Student: The target is the AbiEi antitoxin C-terminal domain-containing protein from Candidatus Paceibacterota.

Target sequence: MNIAALRSAIAASVFLDTQVRRVFVAESASNIRTQLSRWTTQGQLVRLKRGVYHFAERPIEELNLSQWLYTPSYISLETALNIQGILPDVAQQVTSITPTTTRSFQTAYGTYSYAKIKPALFFGFSSEGSGDQAYQLAHPEKAVLDYLYLRHVTSISEARLQLSRGFVRSRRFCAYLAQFPRRVSRVLEEVR

Starting minibinder: RRISRERQEAYLSFIEYAMRYFELSERDERFFRFYRRRFYKHGMTEEQAEQLIELIERVRRRQ

Folding the sequences together gives this model.
Amino acid sequence: MNIAALRSAIAASVFLDTQVRRVFVAESASNIRTQLSRWTTQGQLVRLKRGVYHFAERPIEELNLSQWLYTPSYISLETALNIQGILPDVAQQVTSITPTTTRSFQTAYGTYSYAKIKPALFFGFSSEGSGDQAYQLAHPEKAVLDYLYLRHVTSISEARLQLSRGFVRSRRFCAYLAQFPRRVSRVLEEVR
Amino acid sequence: RRISRERQEAYLSFIEYAMRYFELSERDERFFRFYRRRFYKHGMTEEQAEQLIELIERVRRRQ
Repeated sequence: MNIAALRSAIAASVFLDTQVRRVFVAESASNIRTQLSRWTTQGQLVRLKRGVYHFAERPIEELNLSQWLYTPSYISLETALNIQGILPDVAQQVTSITPTTTRSFQTAYGTYSYAKIKPALFFGFSSEGSGDQAYQLAHPEKAVLDYLYLRHVTSISEARLQLSRGFVRSRRFCAYLAQFPRRVSRVLEEVR
Repeated sequence: RRISRERQEAYLSFIEYAMRYFELSERDERFFRFYRRRFYKHGMTEEQAEQLIELIERVRRRQ
């Protein structure tokens, strides 16, 4: 296997070492691992974590990396709130939610963190972008509720959340809020 | 009782992700194909969603 053969076999920017093994069936797993490591050292690949790589010359969407690093998950909390203009501060990491286990990864593109939520609250997100660069992003209403809940926010104004009364009274916001513990609705009373 | 259509579509997308990118045993591939077809036609209960999450987590750990 050479790098040109790998580039031809994988059209996406990001890939797993397991995909390489499925395409190059005659190659041993040890040889594949050695070649991927060499090309990473040479700067032709970027290793995002064990078993996850991207072609250095191909563009990536940094939000898309979230699901490559840890799935099932969706982007929420500080990252989603900043994207949607509700929290003015730029998030220090790409923040995501998972129904499985809390984790974080240090990568060439910064820290990706995953906060556990119970499965019953794993909802309120949709795919953004297209193709192999798509990512799962919380709706604005869910990003707010996830944040209030998982960050144990007690004051909207101290958290600097830019919420309107119309937003917190909207149909979607109220439907999502009904699934959360009462302490979340109590925090929202200063806005309602 | 079935979970919302929004949640069902999200879980189907995670099945598609796992089937496309993960190395699956014959048994796990069969389970994912079964769940994909079933949920497309019949929807998903909360219990089924939790079972699917556990399956995805197990498969992910084996990668």

Tutor: Every structure and change in binding here is a computational prediction, not an observation.

Student: Suppose someone swaps F14K into the binder. Would that be a predicted upgrade?

Tutor: No, a large downgrade. In the binder's first helix, F14 rests against the target's P72, F122 and F125. The mutant cannot be placed reliably, probably because a charged lysine is a poor substitute for a ring on that oily patch.

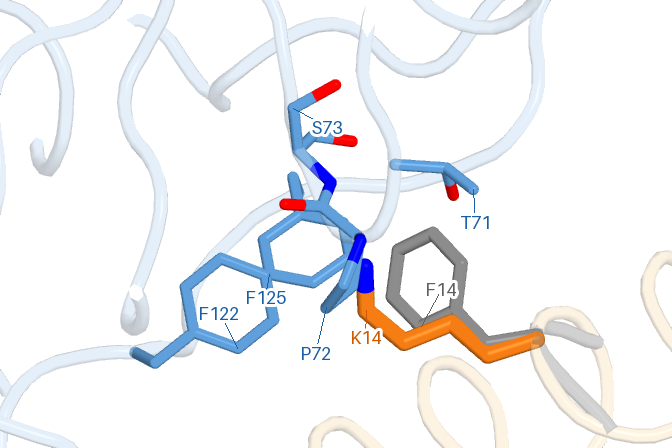
F14K, laid onto the earlier pose, near target P72, F122 and F125, with the old side chain gray, the new one orange and target residues blue. Each close-up shows one of several predicted models, with close polar atoms joined by dashes; the text goes by what most predictions agree on, which may be fewer bonds.

Student: Is A10T/E23S/I56D expected to bind less or more avidly than the starting design?

Tutor: Far less avidly, with no dependable pose. The binder's A10 touches target F125, its loop residue E23 forms a salt bridge with target R21, and I56 in its third helix meets target P72. Putting a charge against proline may hurt, but the three mutations cannot be separated.

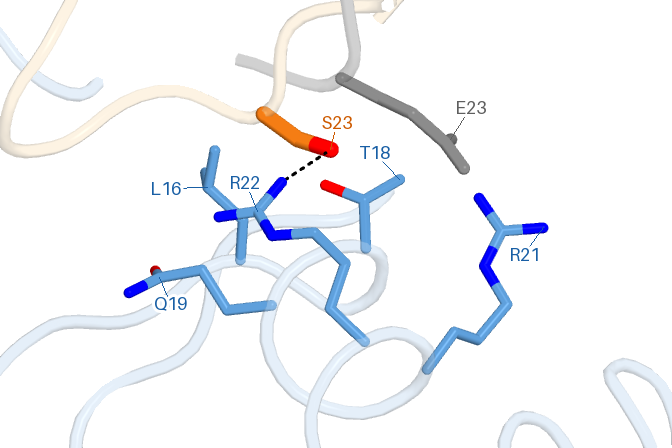
E23S near target T18, R21 and R22.

Student: Does Y21W raise, lower or preserve predicted binding?

Tutor: It lowers it. Both rings, at the end of the first helix, touch target Q19 and W68. Tryptophan adds target L16 but loses a backbone hydrogen bond to target R22, while binder F14 slips off target F122 and F125. The bigger ring may unseat the helix.

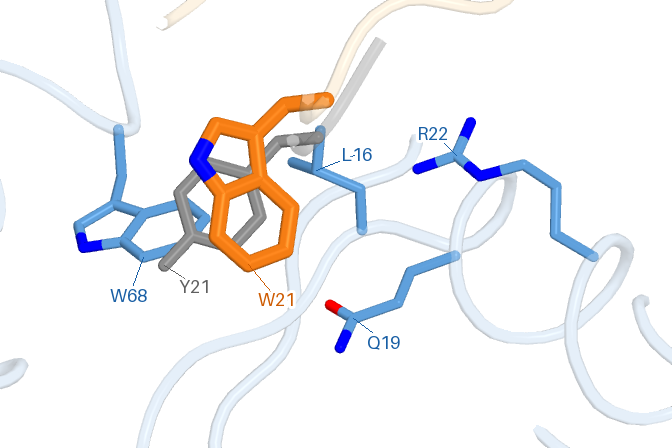
Y21W near target L16, Q19, R22 and W68.

Student: Does Y17W/Y21H/E23I cost us any predicted binding?

Tutor: No, binding roughly holds. Binder W17 gains target W68 but loses tyrosine's hydrogen bond to the target's Q67 backbone. Binder H21 hydrogen-bonds to target Q19, and binder I23 gives up the salt bridge while touching target T18 and R22. Gains and losses may cancel, and we keep the starting design.

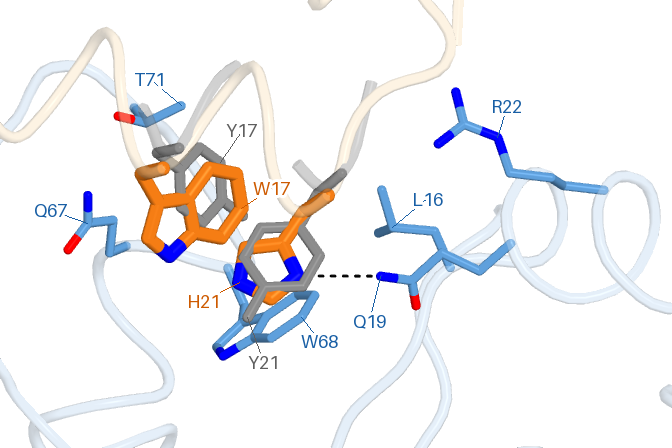
Y21H and Y17W near target Q19, Q67, W68 and T71.

Student: Would swapping in R7E be an upgrade in the model?

Tutor: No, a downgrade. From the first helix, R7 hydrogen-bonds to the backbone of target P119 and F122 and lies against target F123. Glutamate cannot donate those bonds, which may be why the mutant's placement is uncertain.

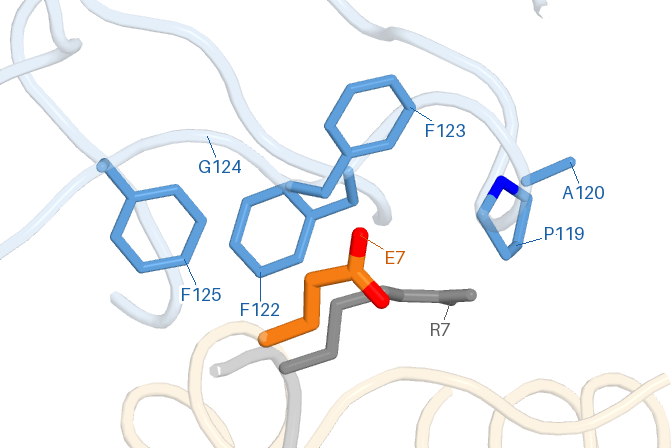
R7E near target P119, F122 and F123.

Student: Should we expect R60Q to bind less or more avidly?

Tutor: Less avidly. In the third helix, R60 hydrogen-bonds to target Y70, T100 and the T71 backbone. The shorter glutamine misses T100, and binder F14 again loses target F122 and F125. Arginine's reach seems to help hold the binder in place.

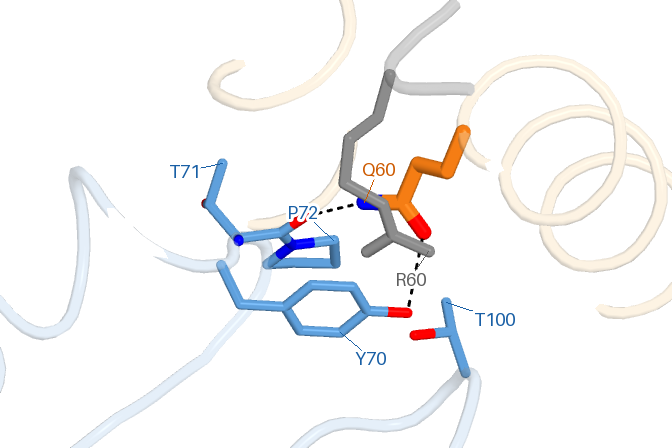
R60Q near target Y70, T71 and T100.

Student: Tell me whether Y17R raises, lowers or preserves modelled binding.

Tutor: It lowers it. The binder's Y17 lies against target Q67 and T71 and hydrogen-bonds to the Q67 backbone. Arginine touches only target W68, suggesting that a broad ring fills this spot better.

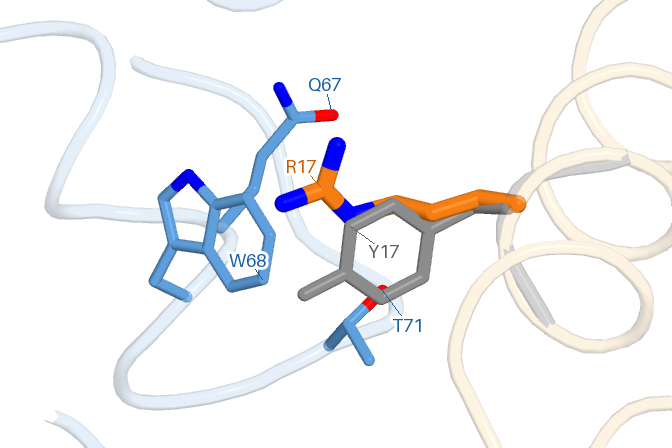
Y17R near target Q67, W68 and T71.

Student: Is there a predicted cost to I56F?

Tutor: No, it gains binding, and this mutant becomes the best design so far. Both side chains touch target P72, so the contacts alone don't explain it. Aromatic rings often stack well against proline, which may be the advantage.

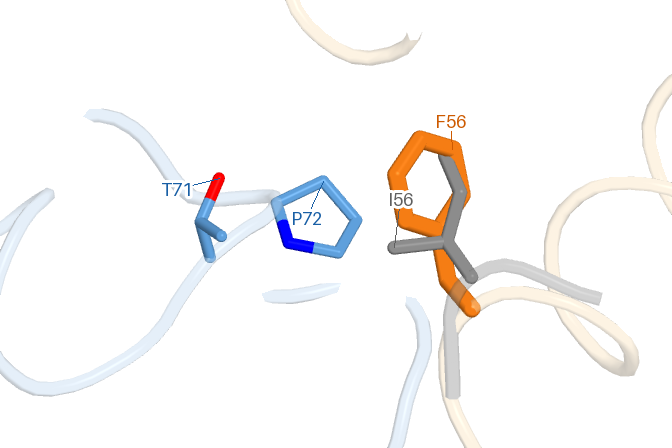
I56F near target T71 and P72.

Student: Suppose we add R20S/I53M/F56Y to that. Is it a predicted upgrade?

Tutor: No, a downgrade. Binder position 20 loses its backbone hydrogen bond to target R22. In the third helix, M53 abandons target P99, T100 and P119 for P72, while Y56 keeps P72 and adds a hydrogen bond to target T71. Leaving those two prolines could matter, though no mutation is isolated.

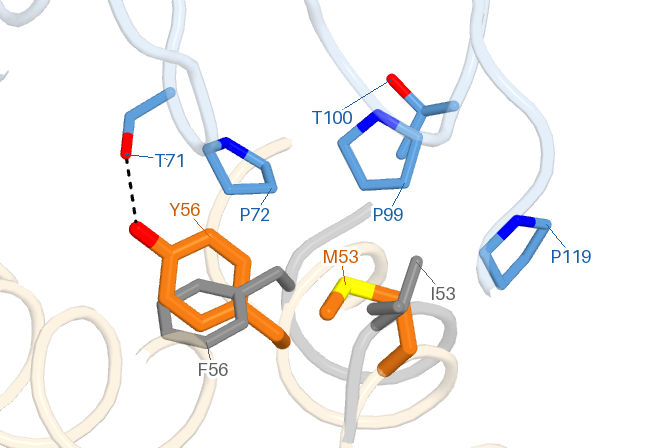
I53M and F56Y near target T71, P72, P99 and P119.

Student: Is R7K/Y21W/E57Y modelled as binding less or more avidly than the best design so far?

Tutor: Far less avidly. Binder K7 keeps the bond to target P119 but loses F122 and F123. Binder W21 loses the backbone bonds to target T18 and R22. In the third helix, Y57 only grazes target T100 and T101, where glutamate hydrogen-bonded to T101. Y21W is unfavorable alone, and the others may compound it.

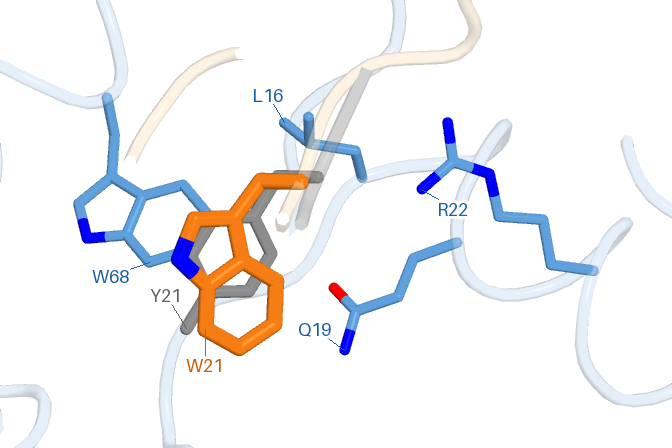
Y21W near target Q19, R22 and W68.

Student: Does F56K raise, lower or preserve expected binding?

Tutor: It lowers it sharply, leaving no trustworthy pose. A flexible, charged chain replaces the ring against target P72. Together with the earlier mutant carrying aspartate here, this suggests the position needs a nonpolar side chain.

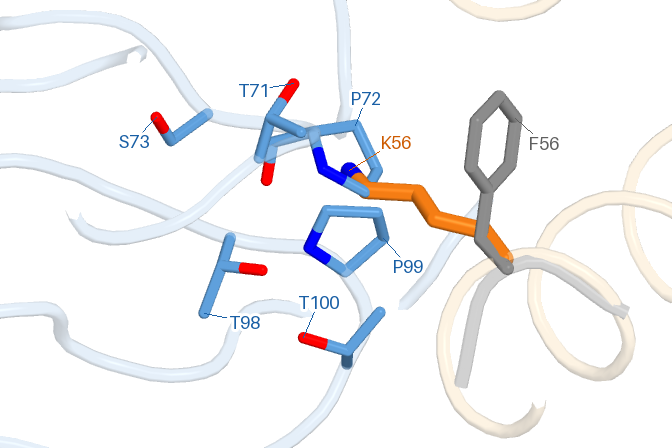
F56K, laid onto the earlier pose, near target T71, P72 and P99.

Student: Does F31R cost anything in the prediction?

Tutor: No, it gains binding and joins I56F in the best design so far. Neither side chain, in the binder's second helix, makes lasting contact with the target, and binder Y21 even loses its backbone bond to target R22. The contacts don't explain this gain.

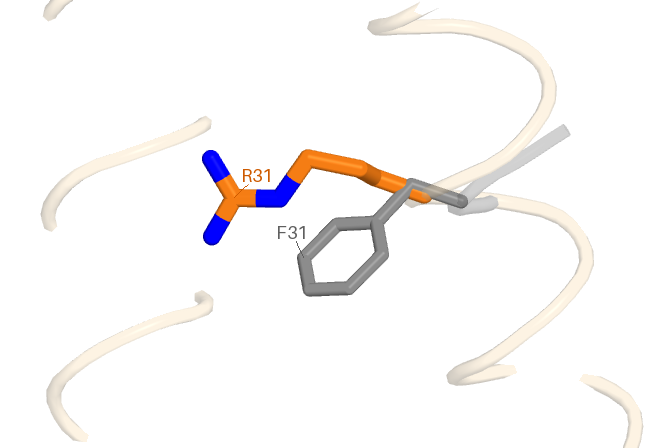
F31R, with no target residue close enough to be drawn.

Student: What if someone swaps in E6D? Would the model call that an upgrade?

Tutor: No, a downgrade. Early in the first helix, E6 touches target F123 and hydrogen-bonds to target Y176 and the G124 backbone. Aspartate merely brushes target F125 and H139. It has the same charge but is one carbon shorter, so reach probably matters.

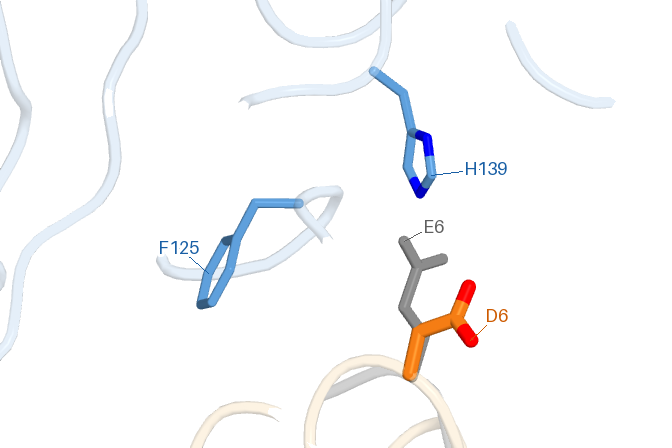
E6D near target F125 and H139, with the old binder laid onto the new pose.

Student: On this updated design, is F14K predicted to bind less or more avidly?

Tutor: Less avidly. Binder F14 now touches target P72, S73, F122 and F125. The mutant adopts a different pose, with lysine hydrogen-bonding to the backbone of target P119 and F122. Those bonds apparently don't repay the lost packing.

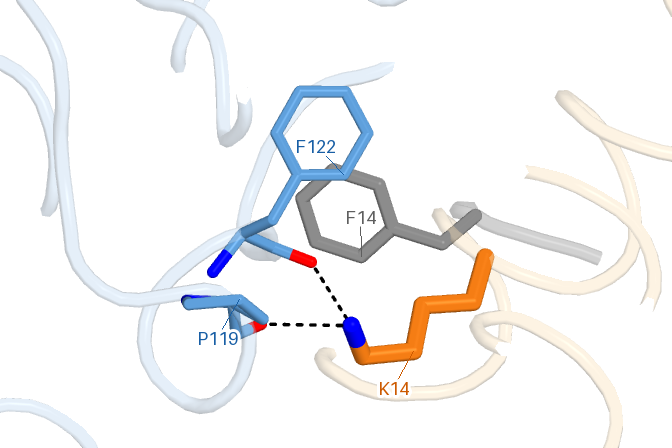
F14K near target P119 and F122, with the old binder laid onto the new pose.

Student: Does E6D/Y11W/F14E raise, lower or preserve computed binding?

Tutor: It roughly preserves it, in a shifted pose, and isn't carried forward. Binder D6 keeps only target F123, while W11 extends from target F122 to P72 and P99. Binder E14 still lies against target P72, F122 and F125, and hydrogen-bonds to Q67 and the S73 backbone. The larger ring at 11 may compensate for losses, but that isn't isolated. In this company, position 14 tolerates a charge.

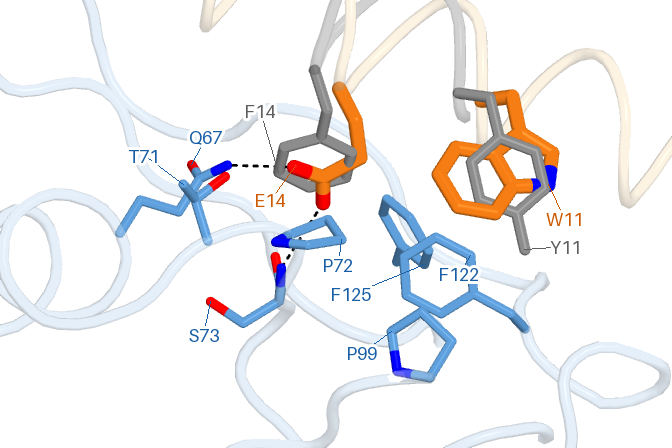
F14E and Y11W near target Q67, P72, P99, F122 and F125.

Student: Would F14A cost us predicted binding?

Tutor: Yes, a great deal. Alanine keeps target P72 but loses S73, F122 and F125. Binder A10 picks up target F122, yet a methyl group at 14 probably leaves too much of the patch uncovered.

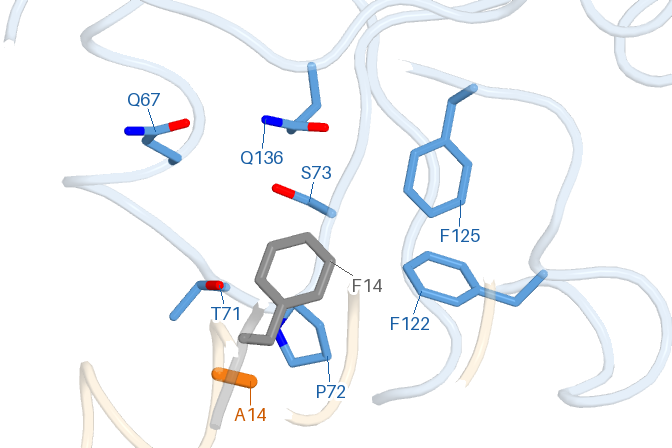
F14A near target P72, S73, F122 and F125.

Student: Suppose we swap in S13W/Y17W/I53L. Is that expected to be an upgrade?

Tutor: Yes, an upgrade, and we keep all three. In the first helix, S13 has no lasting contact, whereas W13 reaches target Q67 and Q136. Binder W17 retains target Q67, W68 and T71, and binder L53 holds target P99 and P119 but drops T100. Binder Q63 gains a hydrogen bond to target T18, while binder R20 and Y21 lose backbone bonds. The added surface at 13 is a plausible cause, but no mutant tests it alone.

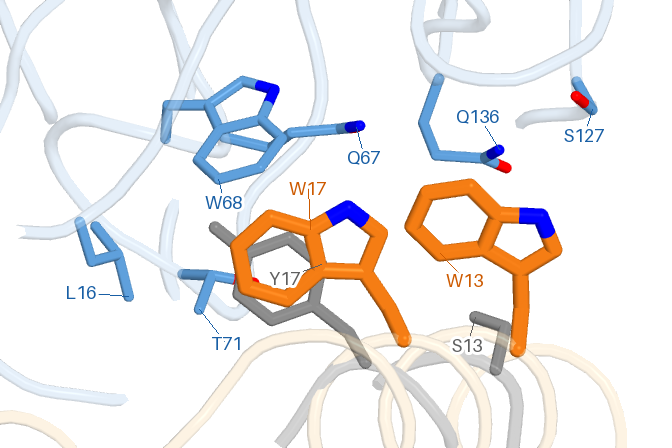
Y17W and S13W near target Q67, W68, T71 and Q136.

Student: Which design is best overall?

Tutor: That one, carrying S13W/Y17W/F31R/I53L/I56F. It is predicted to bind far better than the start, with a confidently modelled interface.

Final sequence: RRISRERQEAYLWFIEWAMRYFELSERDERRFRFYRRRFYKHGMTEEQAEQLLELFERVRRRQ

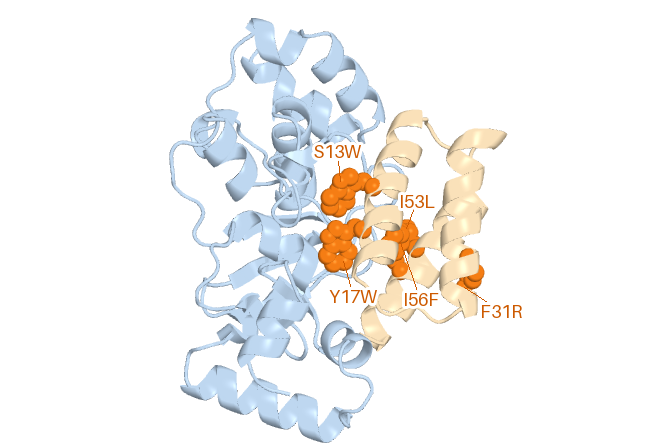
The whole final complex, with the target pale blue, the binder pale orange and side chains that differ from the start as orange spheres.

Student: So what does this target want from a binder?

Tutor: The predictions favor broad nonpolar cover from the first and third helices. Binder position 14 does well with phenylalanine over target P72, F122 and F125, flanked by A10 and Y11. Position 56 prefers phenylalanine against target P72, with leucine or isoleucine at 53 beside target P99 and P119. An aromatic ring suits position 17, by target Q67, W68 and T71, as tyrosine suits 21. Tryptophan at 13 looks promising, though only tested in combination.

Around these, the predictions favor long polar side chains: binder E6 reaching target G124 and Y176, binder R7 reaching the target's P119 backbone, and binder R60 reaching target Y70, T71 and T100. Arginine at 31 is favored for reasons that remain unclear.

They argue against lysine or alanine at 14, charge at 56, arginine at 17, tryptophan at 21, charge reversal at 7, and shortening 6 or 60 on its own.